Reworking an antibody Fv against a putative restriction endonuclease

The target is a putative restriction endonuclease from the thioautotrophic gill symbiont of the mussel Bathymodiolus azoricus; the binder is an antibody Fv, with a heavy chain (HC) and a light chain (LC). Every structure and every outcome here is computed, with the models judged at the binding interface, and nothing is measured. Whether any of these designs really binds is unknown. Residues are numbered sequentially along each chain.

Target: MSTAQGNMADIVCDYGDFGLTVEVTMQGGQRQYETEGEPVTRHLAKVKRETDKPAYCFFIAPNINEACIAYFYGLHKINISYYGGKSTIVPLPLSIFLKNG

Starting design: VH: DVQLQESGPSLVKPSQTLSLTCSVTGDSVTSKRWSWIRKFPGNRLEYMGFVGYDGETFYNPSLKSRISITRDTSKNQYYLDLNSVTTEDTATYYCANLNKDYWGQGTLVTVSA VL: DIVLTQSPATLSVTPGNSVSLSCRASQSVENELHWYQQKSHESPRLLIKYASQLVSGIPSRFSGSGSGTDFTLSINSVETEDFGMYFCQQRETDLPTFGGGTKLEIK

Structure prediction before any mutation:
């Protein structure tokens, strides 16, 4: 629920056997981890609580900061009770579809 | 209709393990997060933890060294084990699912020498 | 832990009058605030979910309001069946916590 930067609203999908969140942000660089890491994880945990189902997240941004990659990788491997266990947050950089090379 | 029913001893001695069973009918123990919640004398409610659809667990940090919540899918039951109990663990214990507002009837467990 | 403080602890009311019960959270819980009723020798029953959504089957005299840290349960024209305990609960995190309760009793 971003208010200041024109960030995209969360998208939540229910596929019967699992839930899906989609988080879209224009944040990049170092501040991406600081502003997006915990909120996207907490939003995913809410979907797990509300649906009683496994749930997964796609994190979409122009570029994905290395700190975010490391953070989401750790969340995928480590059971963190505060977030309802392990969290699967898949970073999807939009730059792979853009001509940068 | 979904029904939850607690069972287990009503009296446990200090230092022993409090063990309770929740029998689930009308739903699968693998379909939801199934919780234990207790109500102390004086009407204070405490969330204890859950076991979820994939066997994952969450425990209230205040209980983490003493609590275990497990399940048996063939019996469609889930369990509470609370180790090293004291008189402070005297409470009514409920099995529950918060999302659907399913609650068992509650079972009073007294911890006394 | 998110602490929920309910007030008053006891509320005496004559049937037919209206009451409001307060729940205040130690930090924002957004709209993840829920209200339960528990009568003597019964299990808790959900009345209001997400601060203001009336649960199916609950009489319309119950309503909830608030967001963030300050929440209110209102009962319009209290009936004799409404006496008992009322608890707020937050689910903003994976550790739900409950308020200390308000006892609604006949004046």
């Amino acid at each position: 629920m971003s208010t200041a930067q024109g960030n995209m609203a969360d998208i939540v999908c229910d596929y019967g056997d699992f839930g899906l969140t989609v988080e879209v942000t224009m944040q990049g660089g170092q501040r991406q981890y600081e502003t997006e890491g915990e909120p996207v994880t907490r939003h995913l945990a809410k979907v797990k609580r509300e649906t009683d189902k496994p749930a997964y997240c796609f994190f979409i941004a122009p570029n994905i900061n290395e700190a975010c990659i490391a953070y989401f990788y750790g969340l995928h491997k480590i059971n963190i009770s505060y977030y309802g266990g392990k969290s699967t947050i898949v970073p999807l950089p939009l730059s792979i579809f853009l001509k940068n090379g | 209709d979904v029904q939850l029913q607690e069972s287990g001893p009503s009296l446990v001695k200090p230092s022993q393990t409090l063990s309770l069973t929740c029998s689930v009918t009308g739903d699968s123990v693998t379909s939801k997060r199934w919780s234990w919640i207790r109500k102390f004398p004086g009407n204070r409610l405490e969330y204890m933890g859950f076991v979820g659809y994939d066997g994952e667990t969450f425990y209230n940090p205040s209980l983490k060294s003493r609590i275990s919540i497990t399940r048996d899918t063939s019996k469609n039951q889930y369990y509470l084990d609370l180790n090293s109990v004291t008189t402070e663990d005297t409470a009514t214990y409920y099995c529950a699912n918060l999302n659907k507002d399913y609650w068992g009837q509650g079972t009073l467990v007294t911890v006394s020498a | 832990d998110i602490v929920l403080t309910q007030s008053p602890a006891t509320l005496s009311v004559t049937p037919g009058n209206s009451v409001s019960l307060s729940c205040r959270a130690s930090q924002s819980v957004e709209n993840e605030l829920h209200w339960y009723q528990q009568k003597s020798h019964e299990s808790p029953r959900l009345l209001i979910k997400y601060a203001s959504q009336l649960v199916s089957g609950i009489p319309s005299r119950f309503s909830g309001s608030g967001s963030g840290t300050d929440f209110t349960l209102s009962i319009n024209s209290v009936e004799t069946e409404d006496f008992g305990m009322y608890f707020c609960q937050q689910r903003e995190t994976d550790l739900p916590t409950f308020g200390g309760g308000t006892k609604l009793e006949i004046k």

The starting design sits over a helix rich in positive charge (Lys46, Lys48, Arg49) that also carries Glu50, and over the loops beside it. HC Lys32, Arg33, Asn97 and Asn99 gather around target Asp52, Asn99 also reaching the backbone of Arg49 and Glu50. HC Tyr53 rests against Lys53 and Pro54, and HC Phe58 against Ser81. On the light chain, Glu30 forms a salt bridge with Lys46 and Asp94 one with Arg49, while Glu32 lies close to Glu50, a like charge. This design is the first reference.

The first variant carries HC Arg33→Tyr and HC Glu56→Asn. Arg33 lies against target Lys48, and its backbone hydrogen-bonds to Asp52; Glu56 only grazes Gly84. The variant is predicted to bind far worse, and the reference stays. The model settles on no dependable placement, so there are no new contacts to read. One plausible factor is that Tyr lacks the positive charge that Arg holds near acidic Asp52.

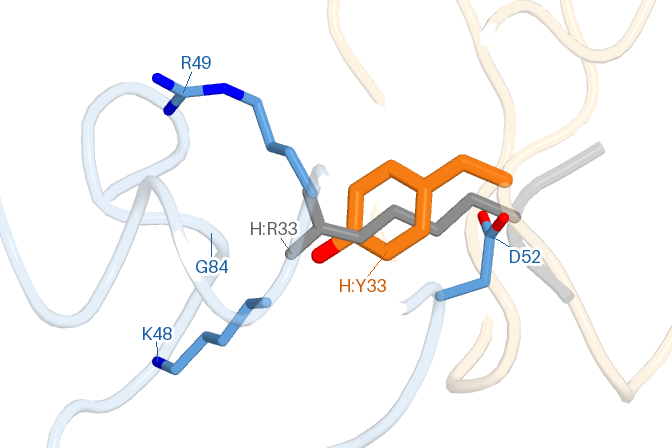
Close-up of HC Arg33→Tyr, old side chain gray and new one orange, with target Lys48, Arg49, Asp52 and Gly84 in blue. Throughout, dashed lines are the polar contacts of just the one model drawn; the text follows the consensus of the predictions, so the two can differ.

Next come LC Glu92→Val and LC Asp94→Glu. Glu92 touches target Arg49 through a backbone hydrogen bond; Asp94 pairs with Arg49 and hydrogen-bonds to the backbone of Gly84. By the score this variant is superior, and it becomes the reference. Val92 keeps the backbone bond. Glu94 keeps the salt bridge and spreads over Tyr82, Tyr83 and Gly84, probably because its side chain is longer. The two changes are not separated.

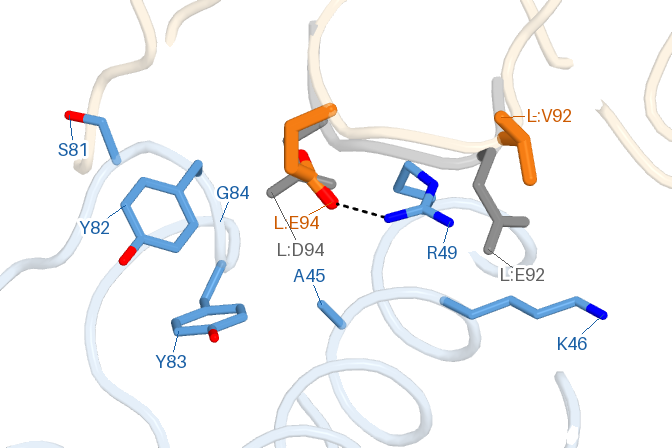
Close-up of LC Asp94→Glu and LC Glu92→Val, with target Ala45, Lys46, Arg49, Ser81, Tyr82, Tyr83 and Gly84.

Another variant combines HC Tyr53→His, at the residue resting on Lys53 and Pro54, with HC Phe58→Pro, at the one against Ser81. It is predicted to bind better than the reference and replaces it. His53 keeps its neighbors and adds Asp17, while Pro58 has no steady contact. Nearby, HC Asp54 meets Pro54 and LC Ile2 meets Tyr82, but LC Glu32 loses a salt bridge with Lys46. The contacts do not show which change matters.

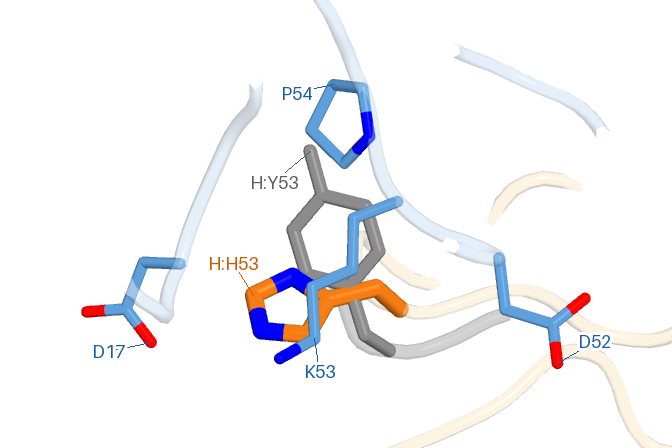
Close-up of HC Tyr53→His, the old binder laid onto the new pose, with target Asp17, Asp52, Lys53 and Pro54.

HC Asp54→Val and HC Asn97→Lys are now paired. Asp54 lies against target Pro54, and Asn97 hydrogen-bonds to Asp52. The variant is far inferior by the score, so the reference stands. Yet Lys97 forms a salt bridge with Asp52, as does HC Arg33. Val54 hardly meets Pro54, and LC Tyr50 loses its hydrogen bond to Glu50. These contacts do not account for so large a drop.

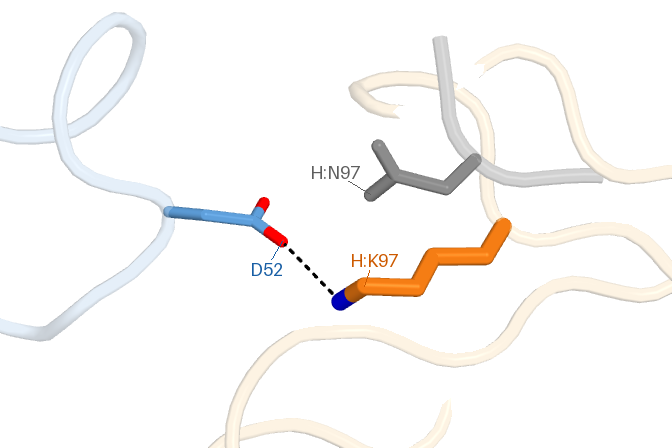
Close-up of HC Asn97→Lys, with target Asp52.

In the next variant, HC Asp54→Gln again alters the residue against Pro54, and LC Glu94→Gln alters one that hydrogen-bonds to Asn79, pairs backbone to backbone with Ser81 and rests on Gly84. This variant is predicted to bind worse and is set aside. Gln54 still meets Pro54, and Gln94 keeps hold of Ser81 and Gly84 but not Asn79. A likely cost is the loss of negative charge at both positions, beside a target surface rich in Lys and Arg.

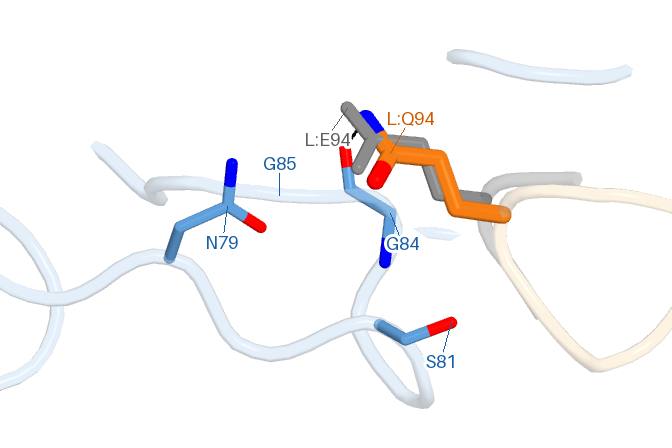
Close-up of LC Glu94→Gln, with target Asn79, Ser81, Gly84 and Gly85.

Three changes follow together: HC His53→Tyr, LC Val92→Glu and LC Glu94→Asp. In the reference, His53 touches Asp17, Lys53 and Pro54, Val92 lies against Tyr82, and Glu94 holds Asn79, Ser81 and Gly84. The result is far worse by the score, and the reference remains. The binder shifts; Tyr53 keeps only Pro54, and Glu92 meets Arg49 through its backbone alone. Asp94 does form a salt bridge with Arg49, so the loss may lie elsewhere, perhaps in replacing nonpolar Val92 with a charged residue.

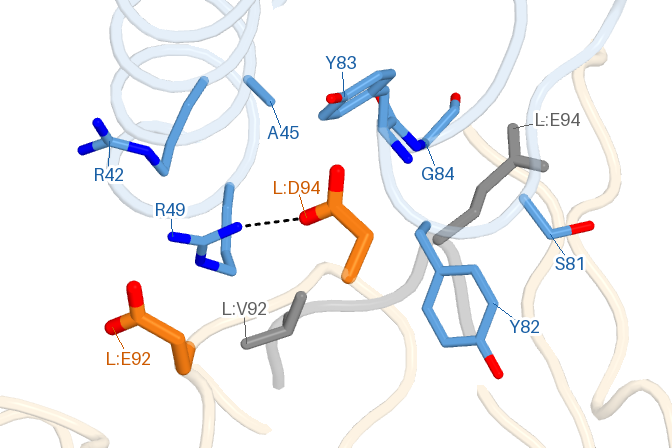
Close-up of LC Glu94→Asp and LC Val92→Glu, with target Arg42, Ala45, Arg49, Ser81, Tyr82, Tyr83 and Gly84.

A further variant has HC Asp54→Ser, LC Ser28→Asn and LC Thr93→Ser. Asp54 meets Pro54, Ser28 hydrogen-bonds to Tyr82 through its backbone, and Thr93 lies against Ser81 and Tyr82. The score is about level with that of the reference, which is kept. Asn28 retains the backbone bond, while both new Ser residues make only slight contact. Their smaller side chains probably explain the thinner contact, which seems to cost little here.

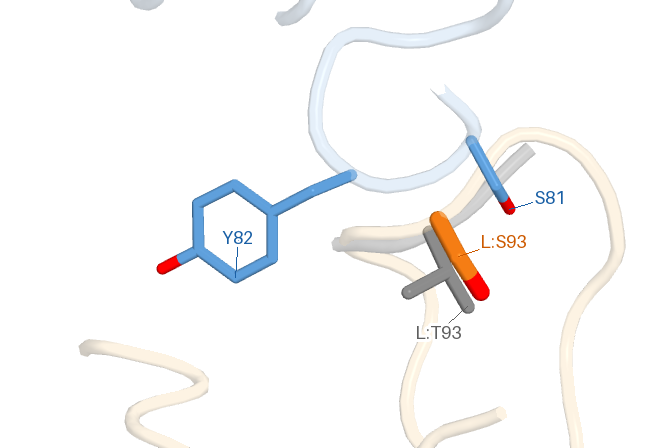
Close-up of LC Thr93→Ser, with target Ser81 and Tyr82.

HC His53→Tyr and LC Val92→Glu now appear as a pair, with LC Glu94 left in place. The residues replaced are again the His near Asp17, Lys53 and Pro54 and the Val against Tyr82. This variant, too, is predicted to bind far worse, so the large drop does not require Asp at LC 94. Tyr53 keeps Lys53 and Pro54 but loses Asp17, Glu92 has only its backbone bond to Arg49, and the binder shifts. Either change, or both, could be responsible.

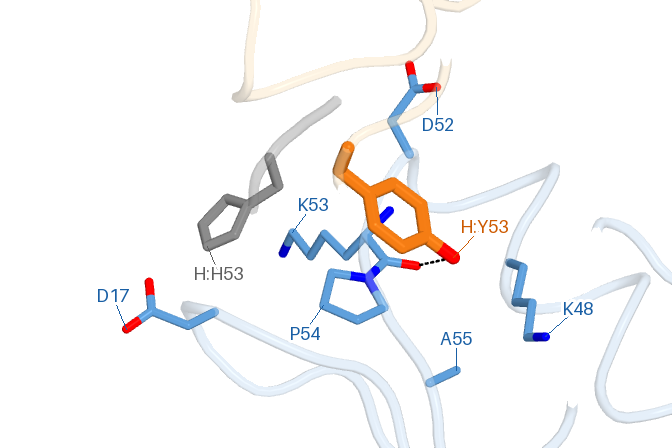
Close-up of HC His53→Tyr, with target Asp17, Lys48, Asp52, Lys53, Pro54 and Ala55.

With LC Tyr50→Phe and LC Glu94→Ser, the residues altered are a Tyr hydrogen-bonded to target Glu50 and the Glu that holds Asn79, Ser81 and Gly84. The variant is inferior by the score and is not carried forward. Phe50, lacking the hydroxyl, has no steady contact. Ser94 hydrogen-bonds to the backbone of Tyr82 and Gly84, but it is short and uncharged, a probable handicap beside Arg49.

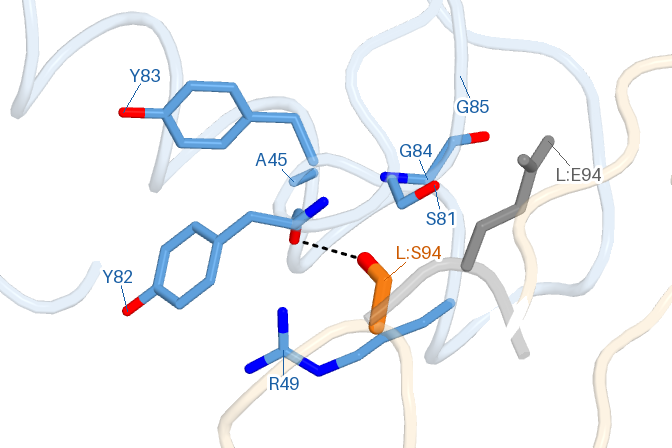
Close-up of LC Glu94→Ser, with target Ala45, Arg49, Ser81, Tyr82, Tyr83, Gly84 and Gly85.

HC Ser31→Glu, LC Glu30→Asp and LC Tyr50→Asn come next. Ser31 only skims Lys53, Glu30 forms a salt bridge with Arg42, and Tyr50 hydrogen-bonds to Glu50. Predicted binding is worse, and the reference holds. Glu31 sits at the edge of Asp52, a like charge; Asp30 scarcely meets Arg42, and Asn50 has no steady contact. Asp is shorter than Glu, which may be why the pairing with Arg42 fades.

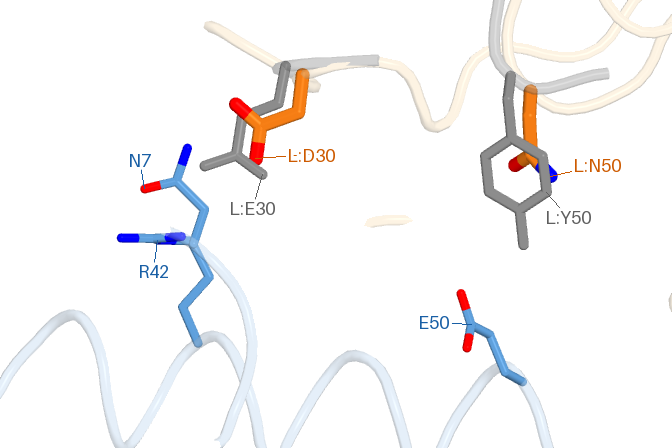
Close-up of LC Glu30→Asp and LC Tyr50→Asn, with target Asn7, Arg42 and Glu50.

HC His53→Tyr returns, this time with LC Glu32→Arg. Glu32 forms a salt bridge with target Arg49, though it also lies near Glu50. The variant scores far below the reference, which is retained. No reliable placement emerges, so its contacts cannot be read. Arg at LC 32 would put positive charge where Glu pairs with Arg49, a likely source of repulsion.

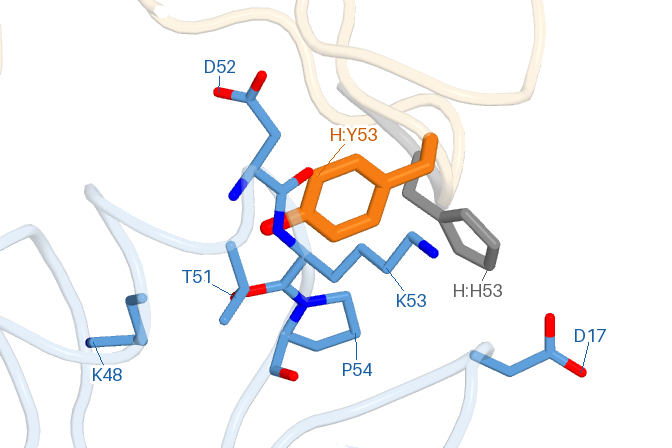
Close-up of HC His53→Tyr, the variant laid onto the earlier design's pose, with target Lys48, Asp17, Thr51, Asp52, Lys53 and Pro54.

HC Arg33→Tyr is next combined with HC Asp54→Val. Arg33 now lies against Asp52, and Asp54 against Pro54. The variant is predicted to bind far worse, leaving the reference unchanged. Even so, Tyr33 touches Asp52 and Lys53 and hydrogen-bonds to the backbone of Lys53, and Val54 still meets Pro54. Contact alone does not explain the drop; losing Arg's positive charge beside Asp52 may contribute.

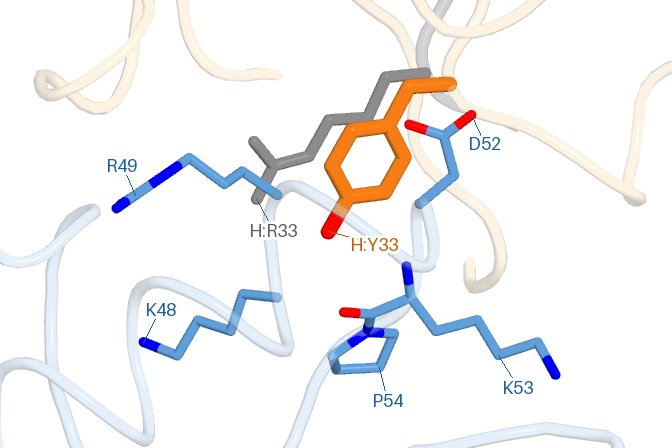
Close-up of HC Arg33→Tyr, with target Lys48, Arg49, Asp52, Lys53 and Pro54.

HC Glu56→Asp, HC Pro58→Ala and LC Leu95→Ser alter three residues with no steady target contact. Together they give a variant superior by the score, which becomes the new reference. The binder shifts. Asp56 forms a salt bridge with Lys86 and hydrogen-bonds to its backbone, Ala58 rests on Ser81, and Ser95 still touches nothing steadily. The new charge pairing with Lys86 is a reasonable source of the gain, though the changes are not separated.

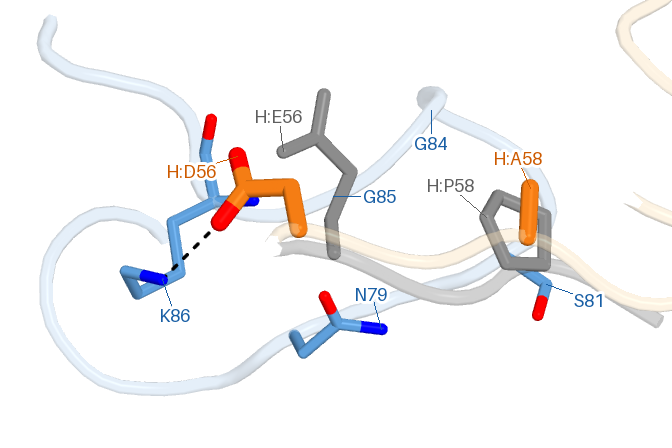
Close-up of HC Glu56→Asp and HC Pro58→Ala, the old binder laid onto the new pose, with target Asn79, Ser81, Gly84, Gly85 and Lys86.

Measured against this new reference, a variant brings LC Glu30→Asn and LC Tyr50→Trp. Glu30 hydrogen-bonds to Asn7, and Tyr50 only brushes Glu50. The outcome is roughly even, and the reference is kept. Asn30 has a weaker hold on Asn7, while the larger Trp50 lies against Glu50; a small loss and a small gain may offset each other.

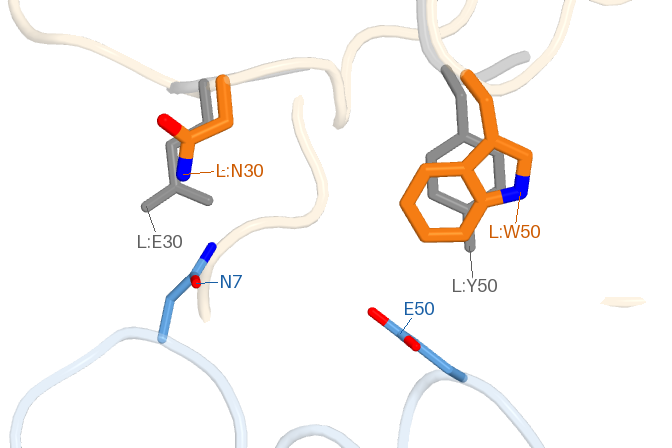
Close-up of LC Glu30→Asn and LC Tyr50→Trp, with target Asn7 and Glu50.

HC Asp56→Trp and LC Val92→Ile replace the Asp paired with Lys86 and the Val whose backbone hydrogen-bonds to Arg49. The variant is far inferior by the score, and the reference stands. Trp56 covers Asn79, Ser81, Gly84 and Gly85 but loses Lys86, and Ile92 keeps the backbone bond. Trp cannot replace the negative charge, which probably outweighs its added surface.

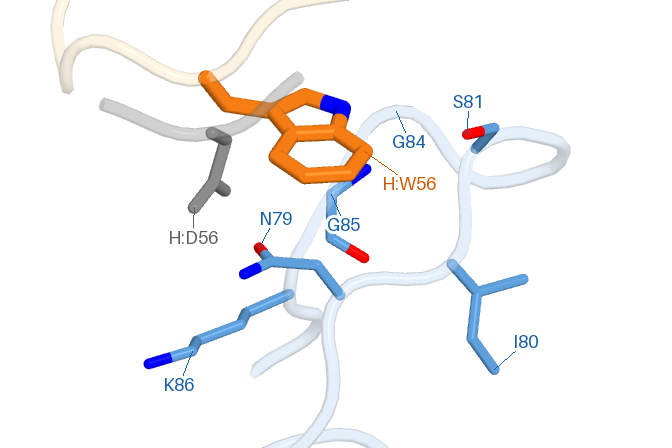
Close-up of HC Asp56→Trp, with target Asn79, Ile80, Ser81, Gly84, Gly85 and Lys86.

No variant follows, so the best design overall is the one that introduced HC Asp56, HC Ala58 and LC Ser95. It also carries HC His53, LC Val92 and LC Glu94, and it is predicted to bind far better than the starting design.

Final design: VH: DVQLQESGPSLVKPSQTLSLTCSVTGDSVTSKRWSWIRKFPGNRLEYMGFVGHDGDTAYNPSLKSRISITRDTSKNQYYLDLNSVTTEDTATYYCANLNKDYWGQGTLVTVSA VL: DIVLTQSPATLSVTPGNSVSLSCRASQSVENELHWYQQKSHESPRLLIKYASQLVSGIPSRFSGSGSGTDFTLSINSVETEDFGMYFCQQRVTESPTFGGGTKLEIK

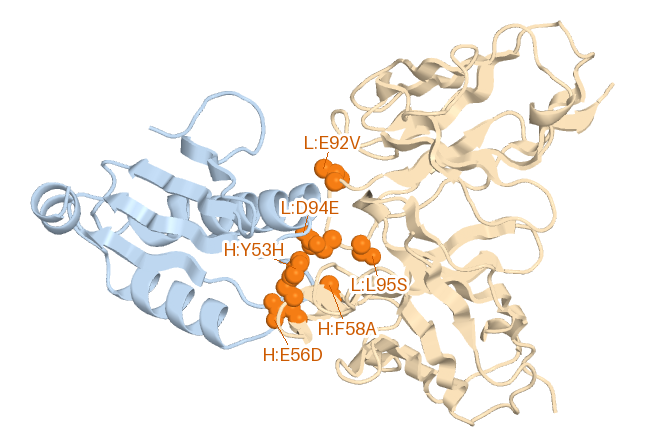
The whole final complex, target pale blue and binder pale orange, with the side chains that differ from the start as orange spheres.

The predictions favor a binder that matches this target's charges. Around Asp52, they favor keeping HC Arg33 and Asn97: Tyr at 33 falls far behind twice and Lys at 97 once, always alongside another change. At HC 53, His is favored over Tyr, which accompanies a large drop each time it returns, though never alone. HC 56 suits a short acid that can reach Lys86, not a bulky aromatic, and HC 58 does well with small Ala against Ser81.

On the light chain, position 94 wants Glu, long and negative, near Arg49 and the loop from Tyr82 to Gly84; Gln, Ser and a return to Asp all appear in weaker variants. Val is the best choice seen at 92, and Glu is best kept at 32, where Arg accompanies a collapse. LC 50 tolerates an aromatic that can meet Glu50, but Phe and Asn appear in weaker variants. HC Asp54 has no better replacement here, and Ser is the only one without a predicted loss. Above all, avoid giving up a well-placed charge for mere surface contact, and treat each lesson drawn from combined changes as provisional.